A phenylalanine on a short helix, with a tyrosine right beside it, marks the site on our target, a (2Fe-2S) ferredoxin domain-containing protein from Bacillota. The binder is an antibody Fv. All structures here are modelled, so read every effect on binding as a prediction, not a measurement.

Target: MKIAICTGSKCTFYGSSHIIESLEDLQESMQTMEGIRDDFVLEIELLPCEGHCKGDEKVAPLVYVDGEAVPMATGPMIMERVLNEAMRID

Starting design: VH: QVQLVQSGAEVKKPGASVKVSCKASGYTSTSQVIHWVRQAPGQGLEWMGWIIVNNGGTNFAQIFQGRVTLTRDTSISTAYMDLNRLKSDDTAVYYCARVVLEIIGSTRIAEFVWGAGTTVTVSS VL: DIQMTQSPSSLSASVGDRVTITCQASQDIGTDINWYQQQPGKAPKLLIYDTNKLVTGVPSRFSGSGSGTDFTFTISSLQPEDIGTYYCQQIYSGLTFGGGTKLEIK

In silico complex, binder last:
Amino acid sequence: MKIAICTGSKCTFYGSSHIIESLEDLQESMQTMEGIRDDFVLEIELLPCEGHCKGDEKVAPLVYVDGEAVPMATGPMIMERVLNEAMRID
Amino acid sequence: QVQLVQSGAEVKKPGASVKVSCKASGYTSTSQVIHWVRQAPGQGLEWMGWIIVNNGGTNFAQIFQGRVTLTRDTSISTAYMDLNRLKSDDTAVYYCARVVLEIIGSTRIAEFVWGAGTTVTVSS
Amino acid sequence: DIQMTQSPSSLSASVGDRVTITCQASQDIGTDINWYQQQPGKAPKLLIYDTNKLVTGVPSRFSGSGSGTDFTFTISSLQPEDIGTYYCQQIYSGLTFGGGTKLEIK
Repeated sequence: MKIAICTGSKCTFYGSSHIIESLEDLQESMQTMEGIRDDFVLEIELLPCEGHCKGDEKVAPLVYVDGEAVPMATGPMIMERVLNEAMRID
Repeated sequence: QVQLVQSGAEVKKPGASVKVSCKASGYTSTSQVIHWVRQAPGQGLEWMGWIIVNNGGTNFAQIFQGRVTLTRDTSISTAYMDLNRLKSDDTAVYYCARVVLEIIGSTRIAEFVWGAGTTVTVSS
Repeated sequence: DIQMTQSPSSLSASVGDRVTITCQASQDIGTDINWYQQQPGKAPKLLIYDTNKLVTGVPSRFSGSGSGTDFTFTISSLQPEDIGTYYCQQIYSGLTFGGGTKLEIK
């Protein structure tokens, strides 16, 4: 699972750093958590601004979950997406 | 409530360096972004850069690139601004600030909360 | 870096006058501009964000317009309490302020 977080000025101004910290904390916590798939891997990527949030307040902060854009992202929203995939039973 | 407490006034000669500290007192998180802004006497606000306390990531205004260094010590919740090769036109009040988000429905309002400022005087 | 050229640097007007302040960005910033008021001895206060959106509690005599590179801030009818210095700020790339406009009452 790949999470990419925009680190541009607008996204930083609207709190993308809180999302980064939340995911880093979750990644550490999952090392000792029951129910996590043995094959689950979380990759966190920091992206330069690509201009997608220019002029639209309702986009920043912008996060991509396996390439899917998630506008106005929060730590809890992204952590929920991560845990749902990490605990998914096929 | 988080307060930003800055170090005391400094008097420097041209060519010297200055290090200003900004301590977050009260409850805080390492995800804070600390901005540095200066205001010369009778002049406007000048954004210098930011540091993300958690990972040390920085962004600088181009005119300060190579002269300013931003650092932090997470163990004491303190950010630092170092400005070197000081000139007389670096005389200013140097502020640290953080951004507080207020969420009203689907609207996010972001506003600075400022430290009290640190006066730096550069004179020969 | 994006430069913000703010005009005028100072102005003096009478109560009831329409006041207009402009900012020009050195490159296209979309609508990513804020406007602040700094009264003497106080921290700057956000009045307008995203070009034309008023912060809750800010009087309706304050307004903003523009897009791209050219932006305008207007006080429709100047009041005595509007004395201070006004700044635009872009947040698209960096957080550059305009040079400020000192507003005085005649």

H: and L: mark the heavy and light chains, each numbered sequentially. Residues without a prefix, such as that aromatic pair, Phe13 and Tyr14, belong to the target. Each mutant is made from the best design so far and compared with it.

Problem: Does H:L101Q + H:A110I + L:S93G compromise predicted binding?

Solution: No, it is about the same, and the starting design stays. In CDR-H3, H:Gln101 trades packing against Tyr14 for a hydrogen bond to its backbone, while H:Ile110 keeps Tyr14 but loses Phe13. L:93 only grazes Ser9 either way.

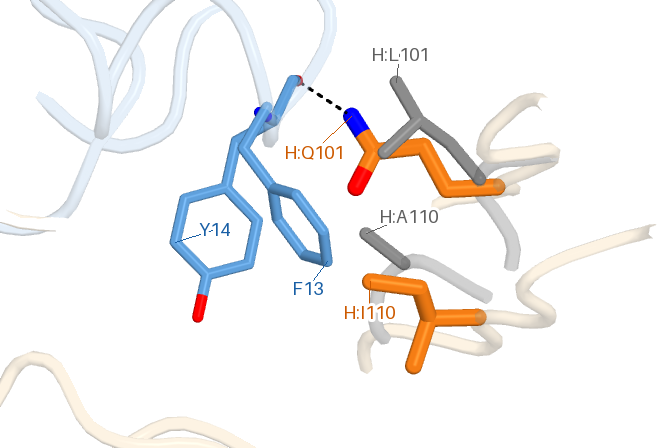
H:A110I and H:L101Q by Phe13 and Tyr14, with the old binder overlaid on the new pose (old side chains gray, new orange, target blue). These views use one predicted model apiece and draw its polar contacts as dashes; the text goes by what most predictions agree on, which may be fewer bonds.

Problem: Is modelled binding worse or better with H:V33T + L:K53S?

Solution: Far worse, with no reliable pose. H:Val33 in CDR-H1 packs against Thr12, and L:Lys53 in CDR-L2 forms a salt bridge with Glu57. Making the first polar or the second neutral could be responsible.

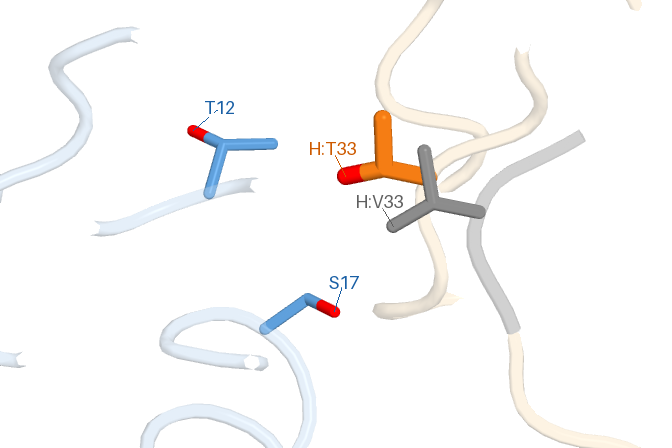
H:V33T near Thr12 and Ser17.

Problem: What's the verdict on H:S31G + H:L101Q + H:A110I?

Solution: Favourable: predicted binding improves, and all three edits carry forward. H:Gly31 gives up serine's side-chain contacts with His18 and Glu21 but keeps the backbone hydrogen bonds to Ser17 and Glu21, and H:Ser29 now bonds to His18. H:Gln101 and H:Ile110 both rest against Tyr14. The first mutant shares those two edits, which hints that glycine helps, though that mutant also alters L:93.

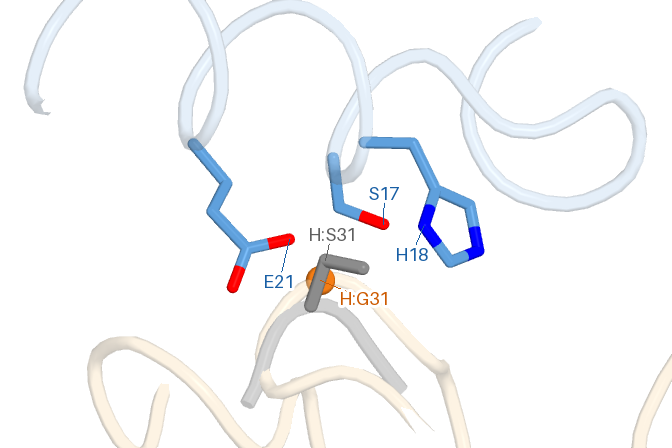
H:S31G beside Ser17, His18 and Glu21.

Problem: Does H:I110K compromise predicted binding?

Solution: Yes, severely, and the model finds no dependable pose. Isoleucine lies against Tyr14, so lysine probably forces a charge into a hydrophobic contact.

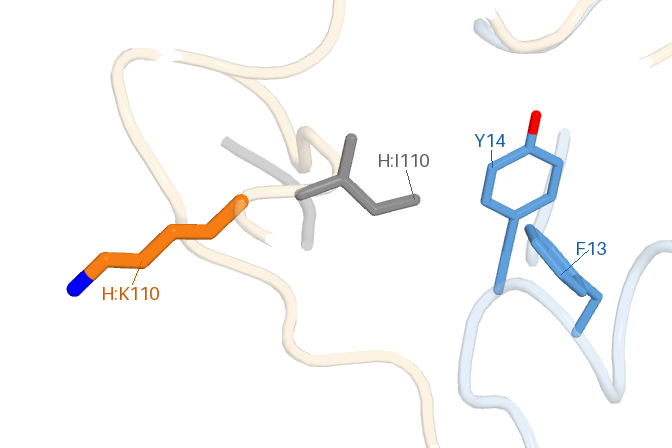
H:I110K laid onto the earlier pose, by Phe13 and Tyr14.

Problem: Is modelled binding worse or better with L:D32S?

Solution: Better, and the edit is kept. This CDR-L1 aspartate forms a salt bridge with Lys10. Serine hydrogen-bonds to both Lys10 and the Lys54 backbone, while L:Asp50 takes over the salt bridge. One acid may be enough for Lys10, leaving this spot better suited to a small, neutral polar group.

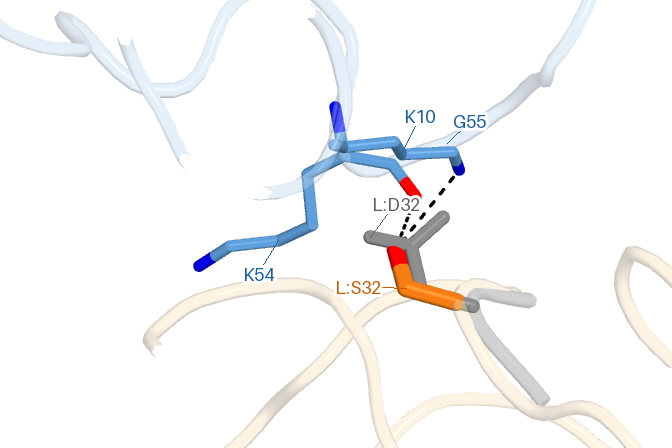
L:D32S with Lys10, Lys54 and Gly55.

Problem: What's the verdict on H:W50E + H:V99S + H:S106Y?

Solution: Very unfavourable for predicted binding, with no trustworthy pose. The edits remove H:Trp50 from Ser9 and Thr12, take H:Val99 off Phe13, and add bulk where the H:Ser106 backbone bonds to Lys58. Lost hydrophobic packing is a plausible cause.

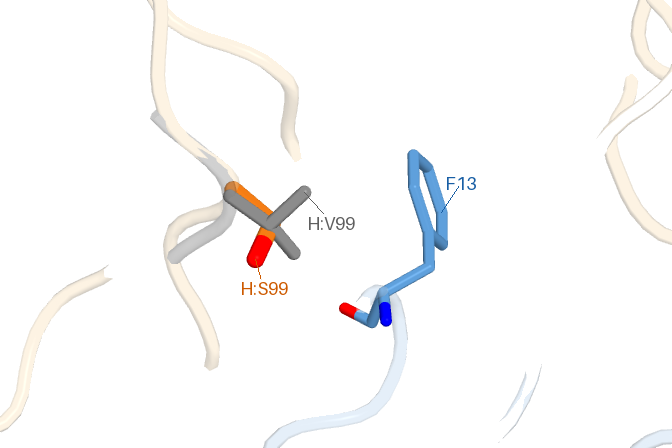
H:V99S laid onto the earlier pose, next to Phe13.

Problem: Does L:L95D compromise predicted binding?

Solution: Yes, heavily, and no convincing pose emerges. This CDR-L3 leucine packs against Phe13. Aspartate is shorter and charged, and burying it beside an aromatic ring is likely costly.

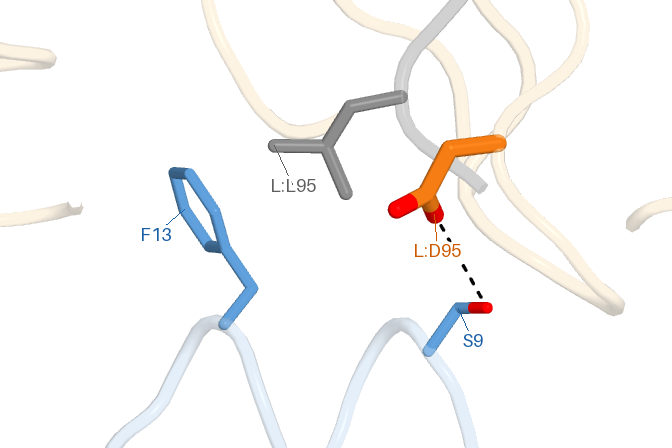
L:L95D near Ser9 and Phe13.

Problem: Is modelled binding worse or better with H:R108L?

Solution: Far worse. This CDR-H3 arginine packs against Tyr14 and Met72, bonds to the Glu57 and Ala60 backbones, and forms a salt bridge with Glu57. Leucine makes no lasting contact, apparently lacking both the reach and the charged tip.

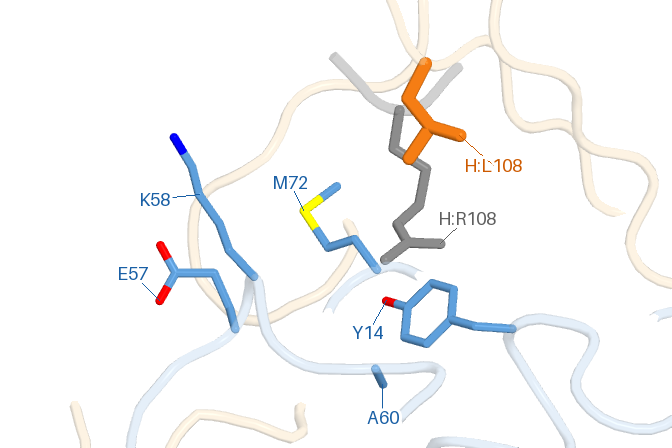
H:R108L amid Tyr14, Glu57, Ala60 and Met72.

Problem: What's the verdict on H:G31H + H:I103Q + L:T31I?

Solution: Unfavourable, with much weaker predicted binding. H:His31 loses glycine's backbone bonds to Ser17 and Glu21, perhaps through crowding. H:Gln103 still packs on Met72 and Thr74, while L:Ile31 swaps a hydrogen bond to Gly55 for broader packing along that loop. H:Arg108 also loses its salt bridge, so the blame is hard to assign.

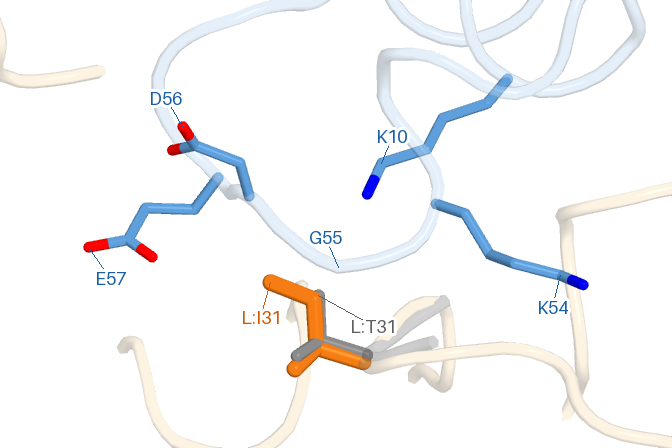
L:T31I along Lys54, Gly55, Asp56 and Glu57.

Problem: Does H:W50F + L:Y49F compromise predicted binding?

Solution: No, it is essentially intact, though neither edit is kept. H:Phe50 in CDR-H2 loses Ser9 but holds Thr12, and framework residue L:Phe49 packs against Tyr14 and Glu57 as tyrosine does. A plain aromatic ring seems sufficient at both.

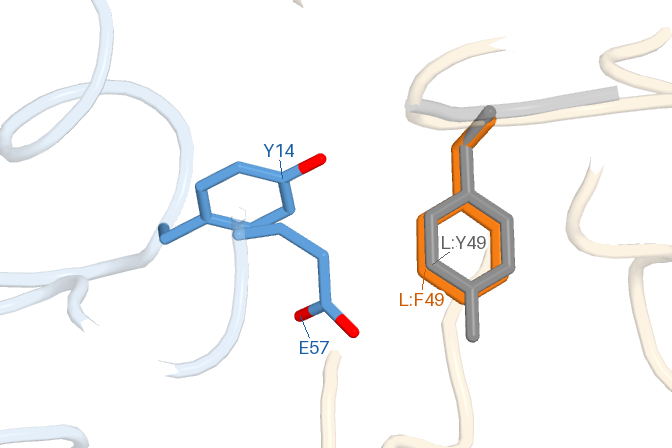
L:Y49F with Tyr14 and Glu57.

Problem: Is modelled binding worse or better with H:G31Y + H:S106F?

Solution: Far worse. H:Tyr31 packs against His18 and Glu21 and bonds to Asp25, but glycine's backbone bonds disappear. H:Phe106 loses the bond to Lys58 and merely brushes Met72. The new side-chain contacts seem a poor exchange for a close backbone fit.

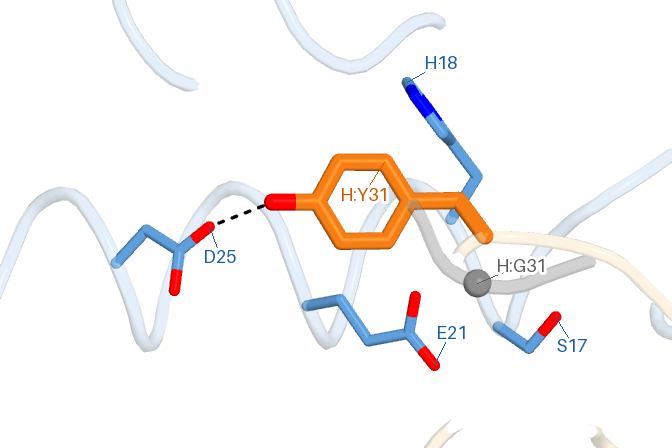
H:G31Y with Ser17, His18, Glu21 and Asp25.

Problem: What's the verdict on H:I103Y + L:K53I?

Solution: Unfavourable, with weaker predicted binding. H:Tyr103 keeps Thr74 but loses Met72, and L:53 moves from skimming Glu57 to packing on Lys58. H:Arg108 loses its salt bridge and hydrogen bond to Glu57, which may be the larger cost.

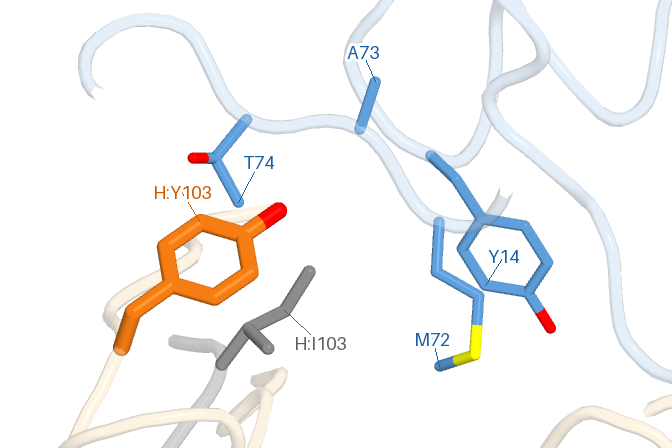
H:I103Y near Met72 and Thr74.

Problem: Does H:N54H + L:I91V compromise predicted binding?

Solution: It doesn't; it strengthens it, and both edits carry forward. H:His54 in CDR-H2 keeps asparagine's packing on Glu21 and adds a hydrogen bond to Glu24. L:Val91 in CDR-L3 sheds packing on Lys10 and Tyr14, yet retains Phe13 and the backbone bond to Lys10. The gain could come from the new bond, a roomier fit, or both.

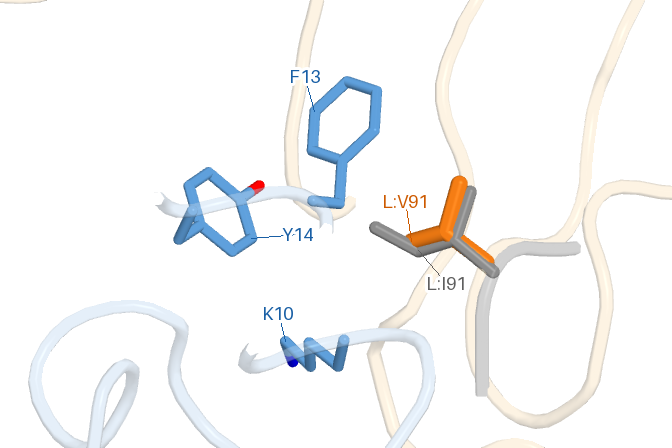
L:I91V with Lys10, Phe13 and Tyr14.

Problem: Is modelled binding worse or better with H:S106G + H:R108L + L:V91I?

Solution: Far worse. Neither H:Gly106 nor H:Leu108 holds on to the target, and CDR-L1 loses hydrogen bonds to Lys54 and Gly55, although L:Ile91 regains its wider packing. Losing the arginine is very damaging by itself, making it the likeliest cause.

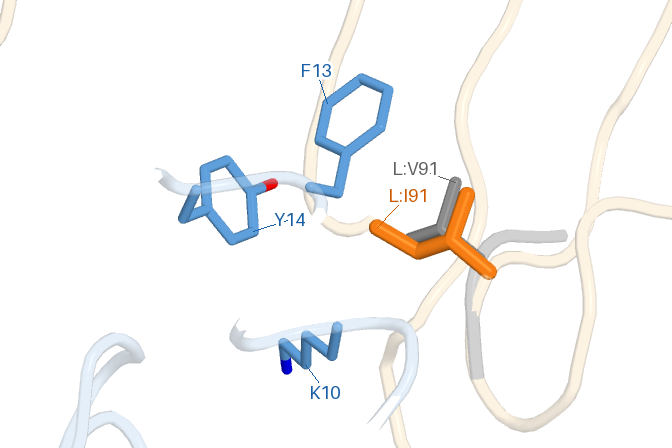
L:V91I by Lys10, Phe13 and Tyr14.

Problem: What's the verdict on H:I52M + L:N52D?

Solution: Unfavourable: predicted binding weakens. In CDR-H2, H:52 shifts its packing from Ser17 to Thr12, and H:Ser29 loses its bond to His18. L:52 in CDR-L2 makes no stable contact before or after. Either edit could contribute.

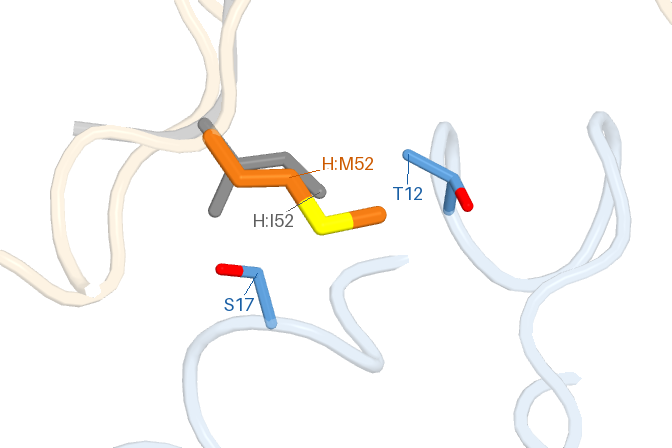
H:I52M near Thr12 and Ser17.

Problem: Does H:I52M + H:I103Y compromise predicted binding?

Solution: Yes, greatly. Methionine again leaves Ser17 for Thr12, and tyrosine again loses Met72. As in the other H:Tyr103 mutant, H:Arg108 loses its bonds to Glu57, suggesting that the large ring disturbs CDR-H3.

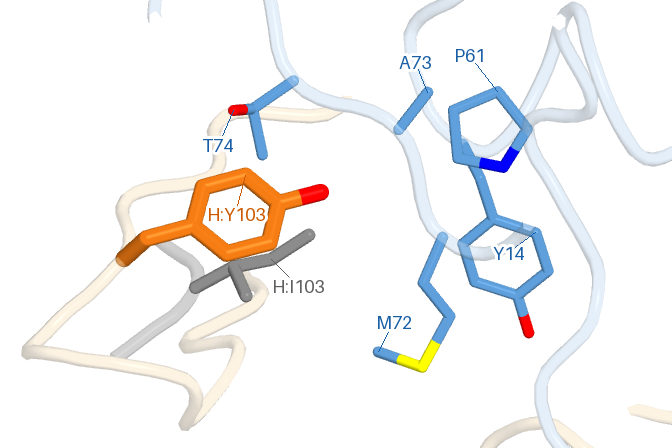
H:I103Y with Tyr14, Pro61, Met72 and Thr74.

Problem: Is modelled binding worse or better with H:G31S + H:H54N + L:V91I?

Solution: Worse. All three edits restore starting residues. H:Ser31 and L:Ile91 pack more widely, but H:Asn54 misses Glu24, the H:Ser29 bond to His18 goes, and so does the H:Thr30 backbone bond to Glu21. Extra packing does not appear to repay those losses.

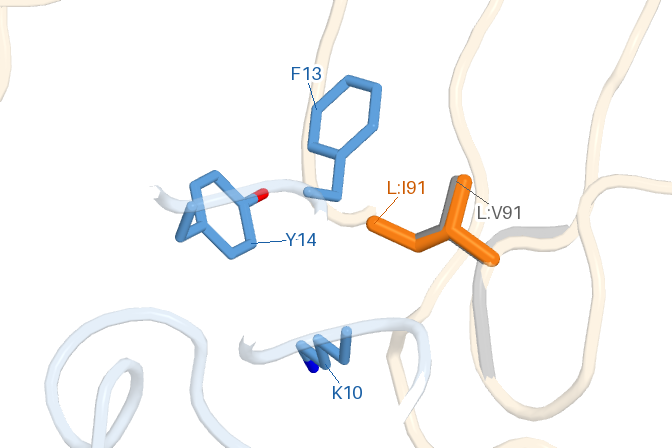
L:V91I beside Lys10, Phe13 and Tyr14.

Problem: What's the verdict on L:N52D?

Solution: Unfavourable, with weaker predicted binding. Neither residue steadily touches the target, so direct contacts don't explain it. H:Arg108 does lose its bonds to Glu57, and added negative charge may be unwelcome in a loop facing Asp56 and Glu57.

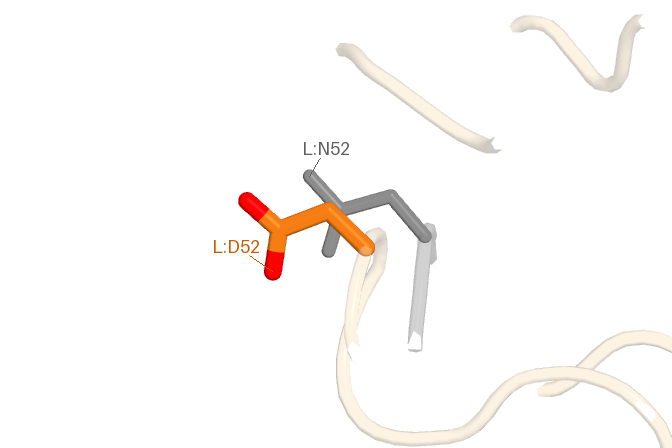
L:N52D, with no target residue close enough to draw.

The best design overall carries H:S31G + H:N54H + H:L101Q + H:A110I + L:D32S + L:I91V. It is predicted to bind far better than the start, with a confidently modelled interface.

Final design: VH: QVQLVQSGAEVKKPGASVKVSCKASGYTSTGQVIHWVRQAPGQGLEWMGWIIVHNGGTNFAQIFQGRVTLTRDTSISTAYMDLNRLKSDDTAVYYCARVVQEIIGSTRIIEFVWGAGTTVTVSS VL: DIQMTQSPSSLSASVGDRVTITCQASQDIGTSINWYQQQPGKAPKLLIYDTNKLVTGVPSRFSGSGSGTDFTFTISSLQPEDIGTYYCQQVYSGLTFGGGTKLEIK

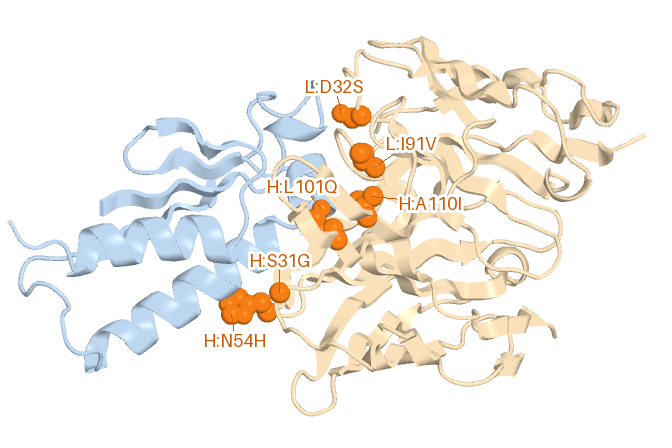
The final complex, with the target pale blue, the binder pale orange and changed side chains as orange spheres.

So what does this target want? The predictions favor a hydrophobic surround for Phe13 and Tyr14, built from H:Val99, H:Ile110, H:Phe112, L:Val91 and L:Leu95, with aromatic rings at H:50 and L:49. They favor arginine at H:108, which links Tyr14, Glu57, Ala60 and Met72, and isoleucine at H:103 against Met72 and Thr74.

Around that core, they favor well-placed hydrogen bonds. L:Ser32 meets Lys10 and Lys54, while L:Asp50 supplies the salt bridge to Lys10. The better designs also have H:Gly31 close to Ser17 and Glu21, H:Gln101 at the Tyr14 backbone and H:His54 reaching Glu24, though none of those is tested alone.

The clearest things to avoid are lysine at H:110, aspartate at L:95 or L:52, and replacing H:Arg108 with leucine. On the weaker evidence of combined edits, the predictions also disfavor bulky residues at H:31 and H:106, tyrosine at H:103 and methionine at H:52.